Antibody replacements against a lumazine-binding family protein

The target, a lumazine-binding family protein from Lysobacter: MLASALVLLLPWCGAAAQAQAAPSPEANKLVPTASAEDYAAVRKVLDRYIEAGRQGKSELMRTAFLPQATIHGLAPDGSLSGGPIRSLFDYIDSAPAAKQLQAQIVSIEIVGSVAQVRVESDHWNGARYSDLFQLLKVGGEWKILSKIYHTH

The starting antibody Fv: VH: EVQLVQSGAEVKKPGSSVKVSCKASGGTFSYIITSWVRQAPGQGLEWMGGYTRGKGTANYAQKFQGRVTITADESTSTAYMELSSLRSEDTAVYYCARLELQFGSPGGPLLKVKEYWGQGTLVTVSS VL: DIQMTQSPSSLSASVGDRVTITCRASQSIFDFINWYQQKPGKAPKLLIYDADILLSGVPSRFSGSGSGTDFTLTISSLQPEDFATYYCQQRDGNLRTFGQGTKLEIK

This is the structural model for those sequences.
């Protein structure tokens, strides 16, 4: 619990993976692990989602999603809301551009061909959202399969 | 129930301009897209341009870019379309259309779609 | 601008027939196609939004299908009141484009 106090020792980096047994270059080649390129690619996918919201143009986000993708959350009355991802595209194209949107990719977790990402968004036309995304690497490209959200 | 009432028929000379109004009454959907569509006698529908509330700018079909201006006055719920440098082939009925969308939550799925059309405004361009 | 090629340009059919009208977009428009009905002397009426969403009050004999570039409007059992001209409209992005229309004549 409070090992927290010692965590202040400079995380970094490398170290941590950082500080412990650093893997050898040969071990990295033999074990399929997420690469820096995978993390960068996943980040770019979410950046397209964020920028499409900022500009109010779904065309900027469509290639980030699989055609089969879905979006779900709770409506203000607590009922389940959701369906095919085209509903998000309709919303983005119908709503004002969120020019003051402040979005942060808070975490990216990658395991083989799957990933999950948390995005925290504020000032989305006056609203705040927490989004969880699940992604697949299909044909060498990362694509979003599922978005679920919480409206604050 | 939304009703769209357009300004009356006009007869114009070549080279002049026309401005058609479209006043909406009723309706409270948050997401509104207005389009202007014309139909020459015996011809099909031709989308001229549109305006999405809150986007800041109108968008125009390439054919009309530079001749058409679409504006809206939200305080009076009235949309306007102005077509300049009129020619005889601009003779047509001009419609406004208002698409209203309702979403379950912001960024959520589409729940309802409704579209309303004005009665049409005949613009005749002749010398 | 995205072009829409609608086929056929006209057709005649009997009450009870199944009718199919197609549209092809010049590039992929995802599911972003609408279908309109227009009767003589009247403003157009939106029937189907985004390929397959039927508007309230539109009879269930109307349906839409397709994705990408090829789309279909189907009337499963034609009724006398379905005599009209039908238009597809792409609505991809900020622009819209109508097809040239299909005139459906009953008998």
């Amino acid at each position: 619990m409070l090992a927290s106090a010692l965590v202040l020792l400079l995380p970094w980096c490398g170290a941590a993976a950082q500080a412990q047994a650093a893997p050898s270059p040969e071990a990295n080649k033999l074990v399929p692990t997420a690469s820096a390129e995978d993390y960068a690619a996943v980040r770019k996918v979410l950046d397209r989602y964020i920028e499409a919201g900022r500009q109010g143009k779904s065309e900027l986000m469509r290639t980030a999603f699989l055609p089969q993708a879905t979006i779900h959350g709770l409506a203000p009355d607590g009922s389940l809301s959701g369906g095919p991802i085209r509903s998000l595209f309709d919303y983005i194209d119908s709503a004002p551009a969120a020019k003051q949107l402040q979005a942060q990719i808070v975490s990216i977790e990658i395991v083989g061909s799957v990933a999950q990402v948390r995005v925290e968004s504020d000032h989305w036309n006056g609203a705040r959202y927490s989004d969880l995304f699940q992604l697949l690497k299909v044909g060498g490209e990362w694509k979003i399969l599922s978005k679920i959200y919480h409206t604050h | 129930e939304v009703q769209l009432v357009q300004s009356g028929a006009e007869v114009k000379k070549p080279g002049s301009s026309v401005k058609v109004s479209c006043k909406a009454s009723g309706g409270t959907f948050s997401y509104i897209i207005t389009s202007w569509v014309r139909q020459a006698p015996g011809q099909g529908l031709e989308w001229m341009g549109g305006y999405t509330r809150g986007k800041g700018t109108a968008n125009y079909a390439q054919k009309f870019q530079g001749r058409v201006t679409i504006t809206a006055d939200e305080s009076t719920s009235t949309a306007y379309m102005e077509l300049s440098s009129l020619r005889s082939e601009d003779t047509a009925v001009y419609y406004c259309a208002r698409l209203e969308l309702q979403f379950g939550s912001p960024g959520g799925p589409l729940l309802k779609v409704k579209e309303y059309w004005g009665q049409g405004t005949l613009v005749t361009v002749s010398s | 601008d995205i072009q829409m090629t609608q086929s056929p340009s006209s057709l005649s059919a009997s009450v009870g027939d199944r009718v199919t009208i197609t549209c092809r977009a010049s590039q992929s428009i995802f599911d972003f196609i609408n279908w309109y009905q227009q009767k003589p002397g009247k403003a157009p009426k939106l029937l189907i939004y985004d390929a397959d969403i039927l508007l309230s009050g539109v009879p269930s004999r109307f349906s839409g299908s397709g994705s990408g570039t090829d789309f279909t409007l189907t009337i499963s059992s034609l009724q006398p009141e379905d005599f009209a001209t039908y238009y597809c409209q792409q609505r991809d992005g900020n622009l819209r484009t109508f097809g040239q229309g299909t005139k459906l004549e009953i008998k």

The site centers on a helical stretch of the target, I85 to S94, which displays positive R86, negative D90 and D93, and aromatic F89 and Y91. The loop after it, a strand around S81 and a helix bearing R62 lie nearby. Antibody residues are marked heavy or light, and numbering is sequential along each chain. All structures and binding effects here are computed, and confirming them would take experiments. Each variant is made from and compared with the baseline, the best design so far.

Is the variant with heavy K55R and light D31Q affinity-enhancing, affinity-reducing or neutral?

Prediction: Neutral, so the baseline stays. In CDR-H2, heavy K55 hydrogen-bonds to the backbone of target G56, I92 and A95; arginine does likewise and adds the D93 backbone. In CDR-L1, light Q31 turns a salt bridge with target R86 into a hydrogen bond. Both replacements may be tolerated, or their effects may cancel.

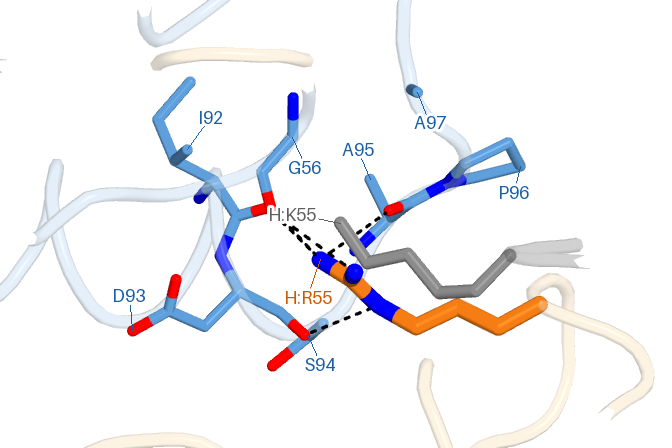
Heavy K55R is shown near target G56 and I92 to A97, with the old side chain gray, the new one orange and target residues blue. These views use one predicted model apiece and draw its polar contacts as dashes; the description keeps to bonds found in a majority of the models.

Would light F30D tend to improve or spoil binding?

Prediction: It spoils it badly and is dropped. Light F30 in CDR-L1 rests against target R86 and F89. With aspartate, no reliable pose emerges, so new contacts cannot be described. Losing the ring's broad nonpolar surface is a plausible cause.

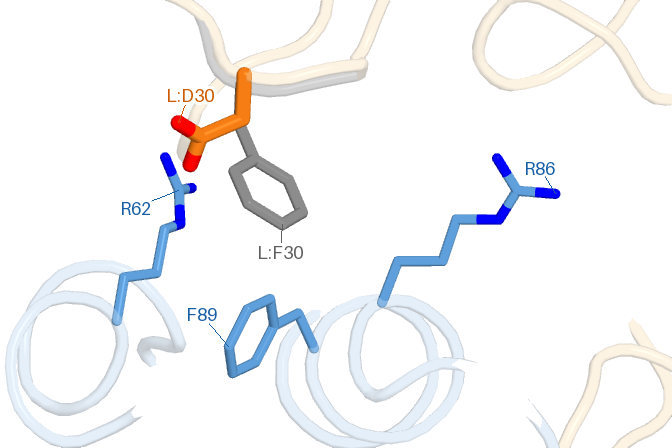
Light F30D is laid onto the earlier design's pose beside target R62, R86 and F89.

Claim: the heavy Y31R variant and the baseline bind about equally. True or false?

Prediction: False; the variant binds better and becomes the baseline. Heavy Y31 in CDR-H1 lies against target Y91, S94 and A95. Arginine preserves that packing and adds hydrogen bonds to Y91 and S94, which may explain the gain. Heavy K55 also gains a bond to the target D93 backbone.

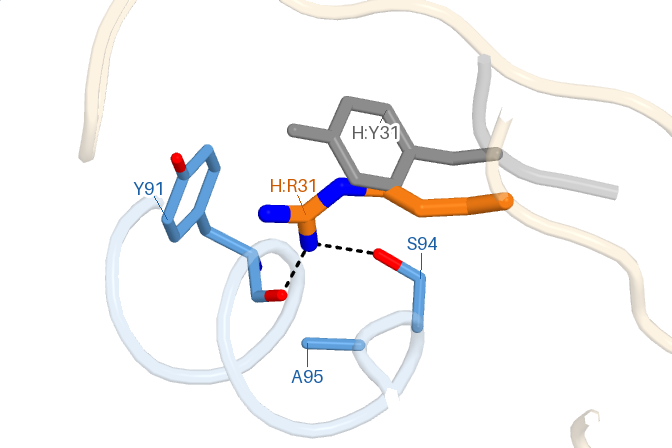
Heavy Y31R is shown with target Y91, S94 and A95.

How do heavy G54A and heavy G104Q together change affinity?

Prediction: They probably raise it, and both are kept. In CDR-H2, heavy G54 has a backbone hydrogen bond with target A97, whereas alanine nestles against A95 and P96. In CDR-H3, heavy G104 only grazes target P76, whereas glutamine packs against S81 and hydrogen-bonds to it. Meanwhile heavy R31 loses its packing and backbone bond with target Y91, and heavy K55 its bond to D93. Both new side chains offer surface that glycine lacks, but the credit cannot be divided here.

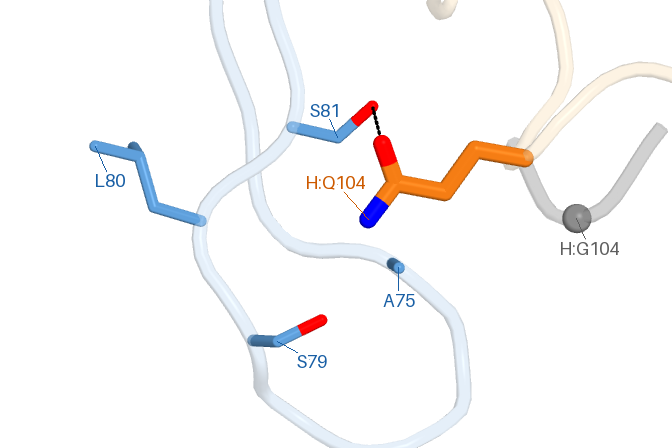
Heavy G104Q is shown with target A75, S79, L80 and S81.

Is light N94D expected to strengthen or weaken binding?

Prediction: Neither, and it is not kept. Light N94 in CDR-L3 brushes target E59, while aspartate forms a salt bridge with target K57. Pairing charges costs them some hydration, which may offset the attraction.

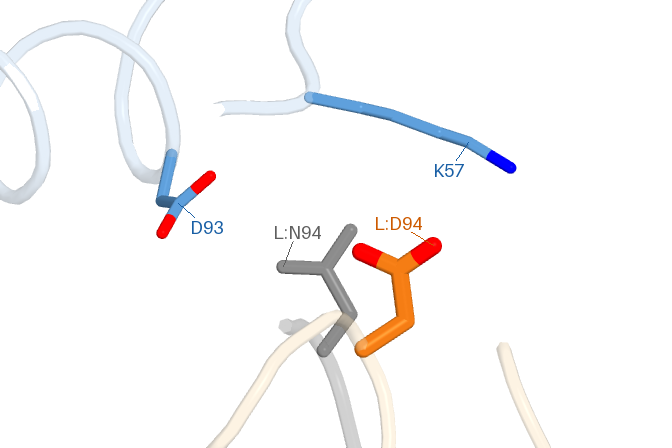
Light N94D is shown with target K57 and D93.

Does the reversal heavy R31Y count as affinity-enhancing, affinity-reducing or neutral?

Prediction: Affinity-enhancing, so tyrosine returns to the baseline. By now heavy R31 packs only against target S94 and A95, and tyrosine recovers Y91 as well. Heavy F103 gains contact with target S94, while heavy P106 loses a backbone bond to Y149. Arginine's earlier advantage seems to depend on contacts that fade once the two glycines are replaced.

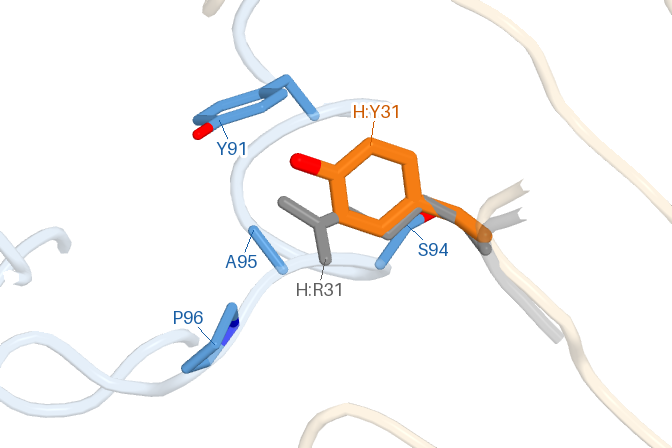
Heavy R31Y is shown with target Y91, S94, A95 and P96.

Does light D52H tend to improve or spoil binding?

Prediction: It tends to spoil it, so aspartate stays. Light D52 in CDR-L2 forms a salt bridge with target R86, which histidine scarcely reaches. Light I53 also loses its contact with R86. New contacts from light S28 to target R62 and from light F30 to target P67 apparently cannot make up for the looser hold on R86.

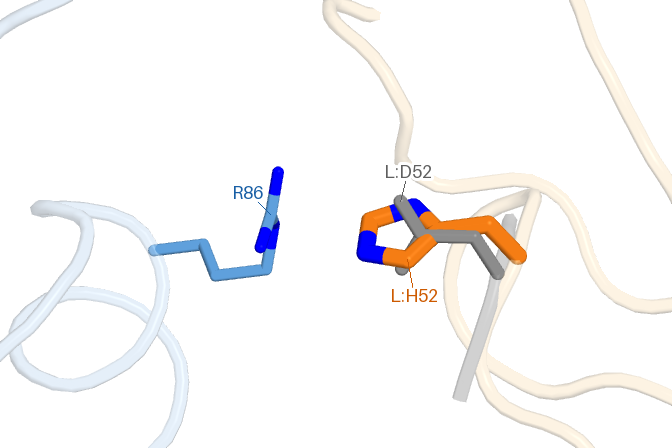
Light D52H is shown with target R86.

Claim: the light G93L variant and the baseline bind about equally. True or false?

Prediction: True, and the baseline stands. Light G93 in CDR-L3 hardly meets target E59. Leucine packs against it, while heavy F103 loses contact with target S94. A nonpolar side chain probably earns little beside a charged glutamate.

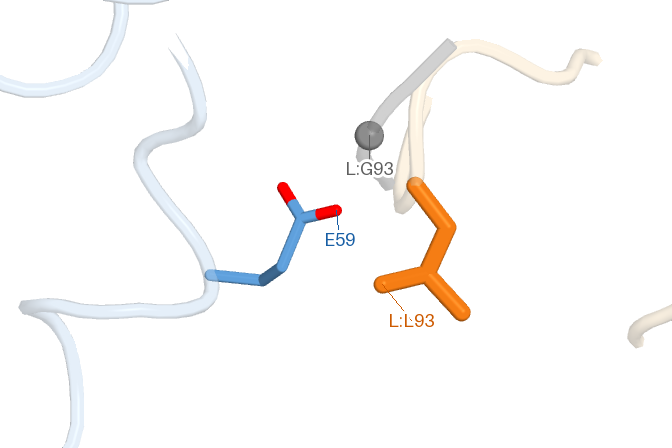
Light G93L is shown with target E59.

How does heavy P106K change affinity?

Prediction: It probably lowers it, so proline stays. Heavy P106 in CDR-H3 leans on target Y91. Lysine keeps that contact and adds a backbone hydrogen bond to target Y129, while heavy F103 loses S94. These contacts do not readily explain the decline; proline's rigidity may help shape the loop.

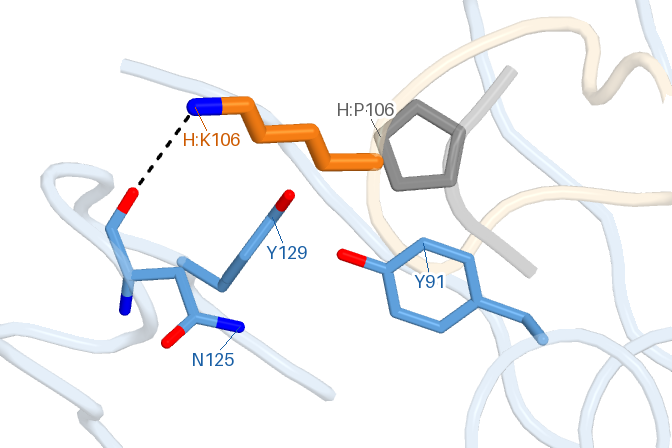
Heavy P106K is shown with target Y91, N125 and Y129.

Are heavy F103Y and heavy L110P together expected to strengthen or weaken binding?

Prediction: They weaken it, and neither is kept. Heavy F103 in CDR-H3 covers target D90, Y91 and S94; tyrosine keeps Y91 and hydrogen-bonds to S94 but leaves D90. Heavy L110 skims target D90, and proline there makes no lasting contact. Heavy P106 gains contacts with target Y129 and Y149, but heavy Q104 loses S81 and light Y49 loses its bond to D90. This suggests a shifted loop, which either replacement could cause.

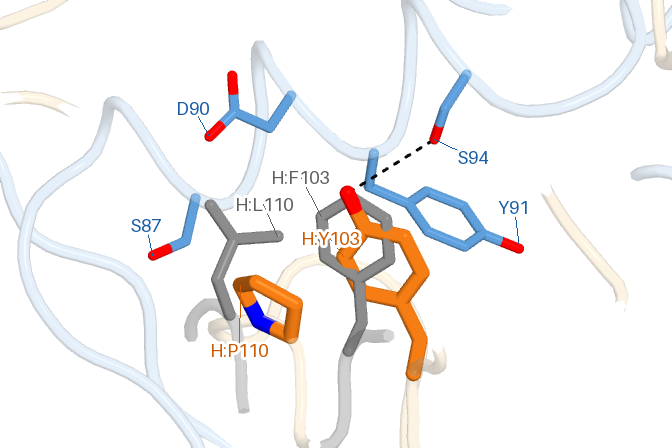
Heavy F103Y and L110P are shown with target S87, D90, Y91 and S94.

Is heavy A54P affinity-enhancing, affinity-reducing or neutral?

Prediction: Strongly affinity-reducing, so alanine stays. Heavy A54 touches target A95 and P96, and proline retains only P96. Heavy K55 gains contacts with target S94 and A95, while heavy F103 loses S94. Such modest changes do not account for so large a drop. Proline restricts the backbone and removes its amide hydrogen, which may strain CDR-H2.

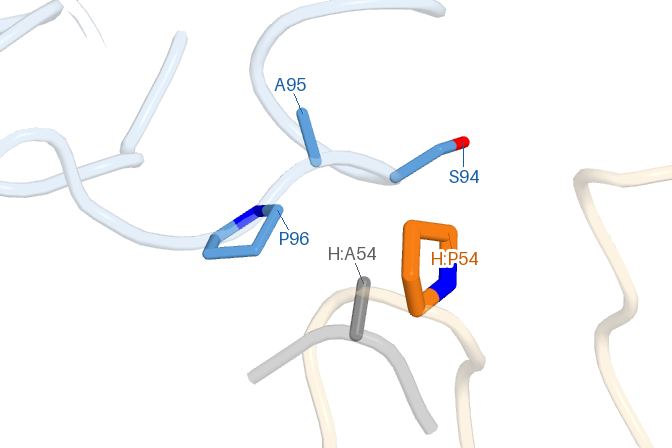
Heavy A54P is shown with target S94, A95 and P96.

Would heavy Y31H with light Y49R tend to improve or spoil binding?

Prediction: The pair tends to spoil it and is dropped. Heavy H31 keeps tyrosine's packing against target Y91, S94 and A95 and adds hydrogen bonds to S94. In the framework, light Y49 hydrogen-bonds to target D90; arginine loses that bond and puts positive charge near target R86. Among other shifts, light F30 loses R86. Charge repulsion is a likely cause, though neither replacement is tested alone.

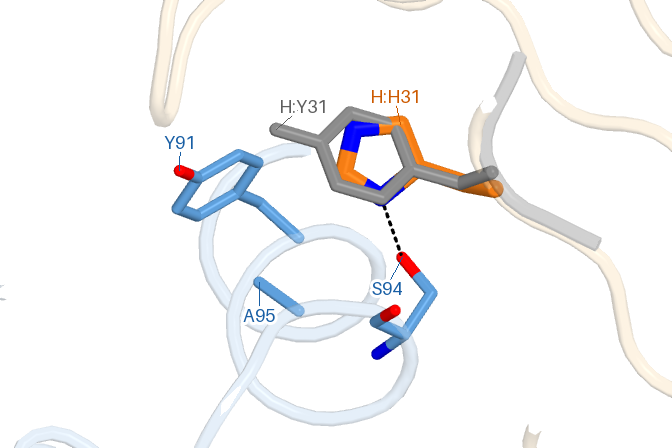
Heavy Y31H is shown with target Y91, S94 and A95.

Claim: the heavy F103M variant and the baseline bind about equally. True or false?

Prediction: False; the variant binds worse and is set aside. Methionine still meets target D90 and Y91 but lacks phenylalanine's contact with S94, and heavy Q104 loses its hydrogen bond to target S81. The S94 contact also vanishes in the neutral light G93L variant, so the ring's shape and its support of the neighboring glutamine may matter more.

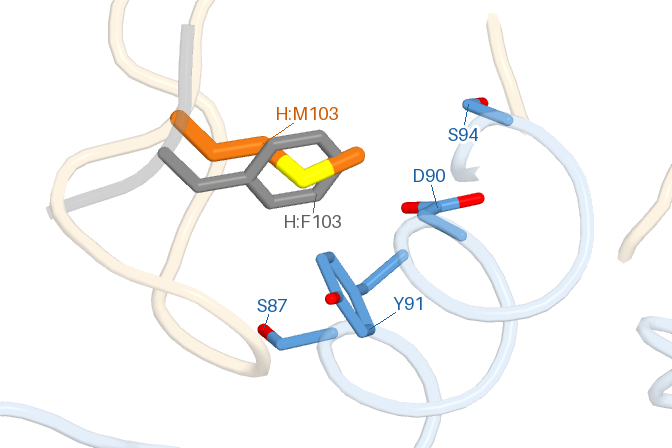
Heavy F103M is shown with target S87, D90, Y91 and S94.

How does heavy Q104A change affinity?

Prediction: It probably lowers it, so glutamine stays. Heavy Q104 hydrogen-bonds to target S81 and the L80 backbone, whereas alanine only just reaches S81. Heavy S105 also loses its bond to S81, although heavy L110 gains a backbone bond to target S87. This single replacement suggests that the long polar side chain matters along the target strand.

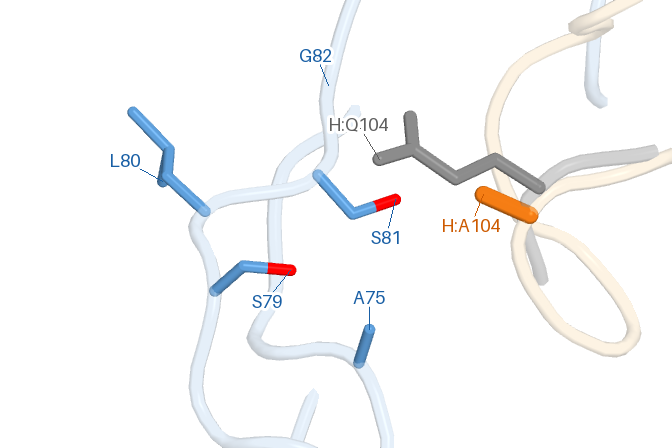
Heavy Q104A is shown with target A75 and S79 to G82.

Is heavy K55H expected to strengthen or weaken binding?

Prediction: It weakens it, so lysine stays. Heavy K55 bonds to the backbone of target G56, I92 and A95. Histidine packs against G56, D93 and P96 but retains only the A95 bond. Backbone carbonyls at a helix end suit a long, positive donor, which would also fit arginine's apparent tolerance earlier.

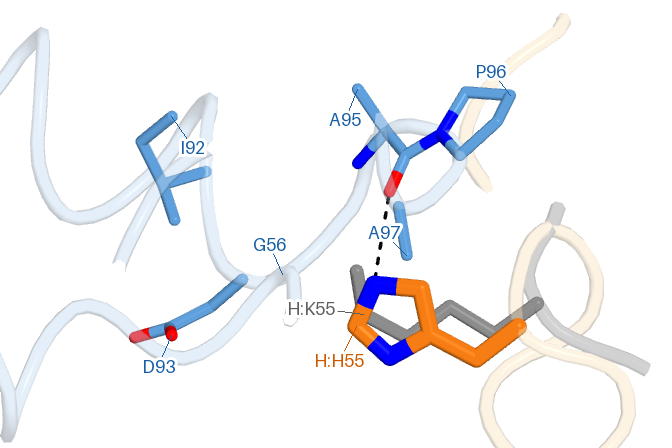
Heavy K55H is shown with target G56, I92, D93, A95 and P96.

Does light F30S with light R91F count as affinity-enhancing, affinity-reducing or neutral?

Prediction: Affinity-reducing, and neither is kept. Light F30 lies against target R62, R86 and F89, while serine finds no stable partner. Light R91 in CDR-L3 forms salt bridges with target D90 and D93, while phenylalanine merely grazes D90. Gains elsewhere, including a salt bridge from light D50 to target R86, appear insufficient. Either the lost packing or the lost charge could be responsible.

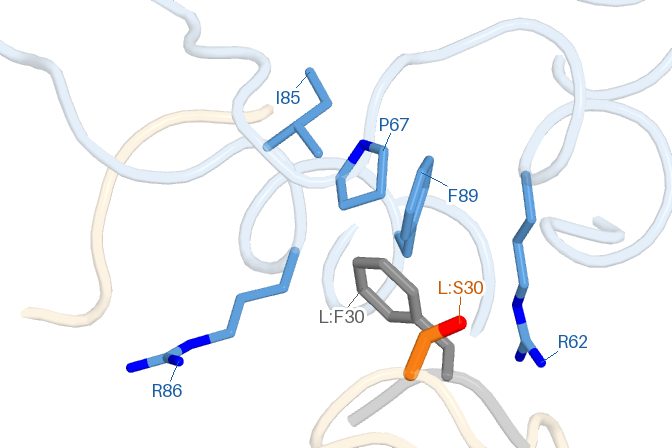
Light F30S is shown with target R62, P67, I85, R86 and F89.

Do heavy P109Q and light D50N together tend to improve or spoil binding?

Prediction: They seem to do neither, so the baseline stands. Heavy Q109 in CDR-H3 keeps proline's contact with target G82 and adds a backbone bond to S81. Light D50 in CDR-L2 sits near the like-charged target D90; asparagine instead hydrogen-bonds to D90 and, through its backbone, to R86. However, light R91 loses its salt bridge with target D93, which may cancel the gains.

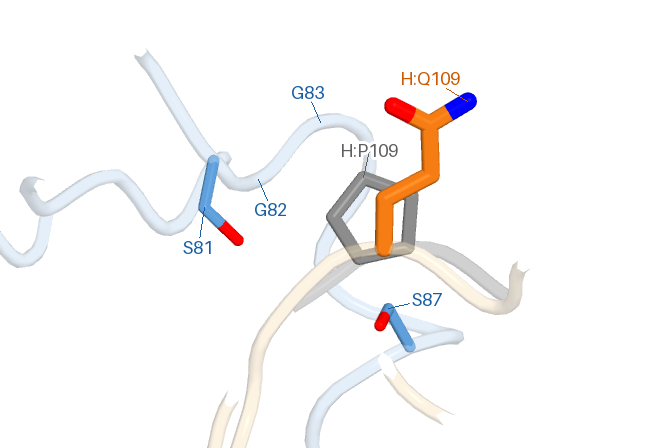
Heavy P109Q is shown with target S81, G82, G83 and S87.

The best design overall differs from the start by heavy G54A and G104Q and is predicted to bind far better, with moderate confidence in its modelled interface.

Its sequence: VH: EVQLVQSGAEVKKPGSSVKVSCKASGGTFSYIITSWVRQAPGQGLEWMGGYTRAKGTANYAQKFQGRVTITADESTSTAYMELSSLRSEDTAVYYCARLELQFQSPGGPLLKVKEYWGQGTLVTVSS VL: DIQMTQSPSSLSASVGDRVTITCRASQSIFDFINWYQQKPGKAPKLLIYDADILLSGVPSRFSGSGSGTDFTLTISSLQPEDFATYYCQQRDGNLRTFGQGTKLEIK

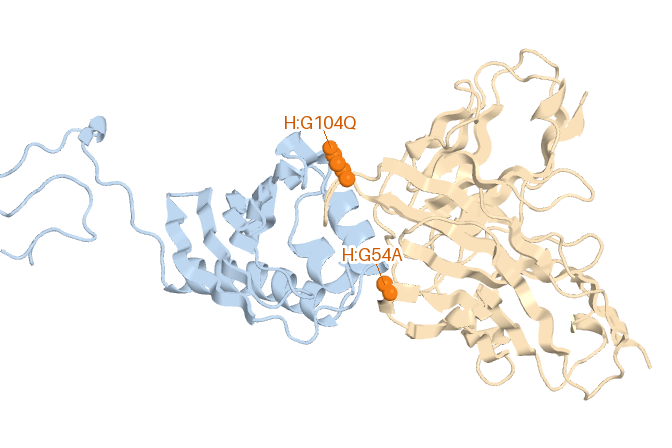
The whole final complex shows the target in pale blue, the antibody in pale orange and side chains that differ from the start as orange spheres.

The predictions favor a binder that covers the target helix with aromatic rings and reaches the strand and loop beside it. On the heavy chain, that means phenylalanine at 103 and, in the final setting, tyrosine at 31, both against target Y91 and S94. It also means glutamine at heavy 104 for target L80 and S81, a small residue such as alanine at heavy 54, a long positive side chain at heavy 55, and proline at heavy 106.

On the light chain, they favor phenylalanine at 30 against target R86 and F89, and an acidic residue at 52 facing R86. Light Y49 and R91, which engage target D90, also look worth keeping, though that evidence comes from paired replacements.

The predictions argue most strongly against aspartate at light 30 and proline at heavy 54, and more tentatively against positive charge near target R86. Added contacts with target K57 or E59 bring no expected gain in these variants.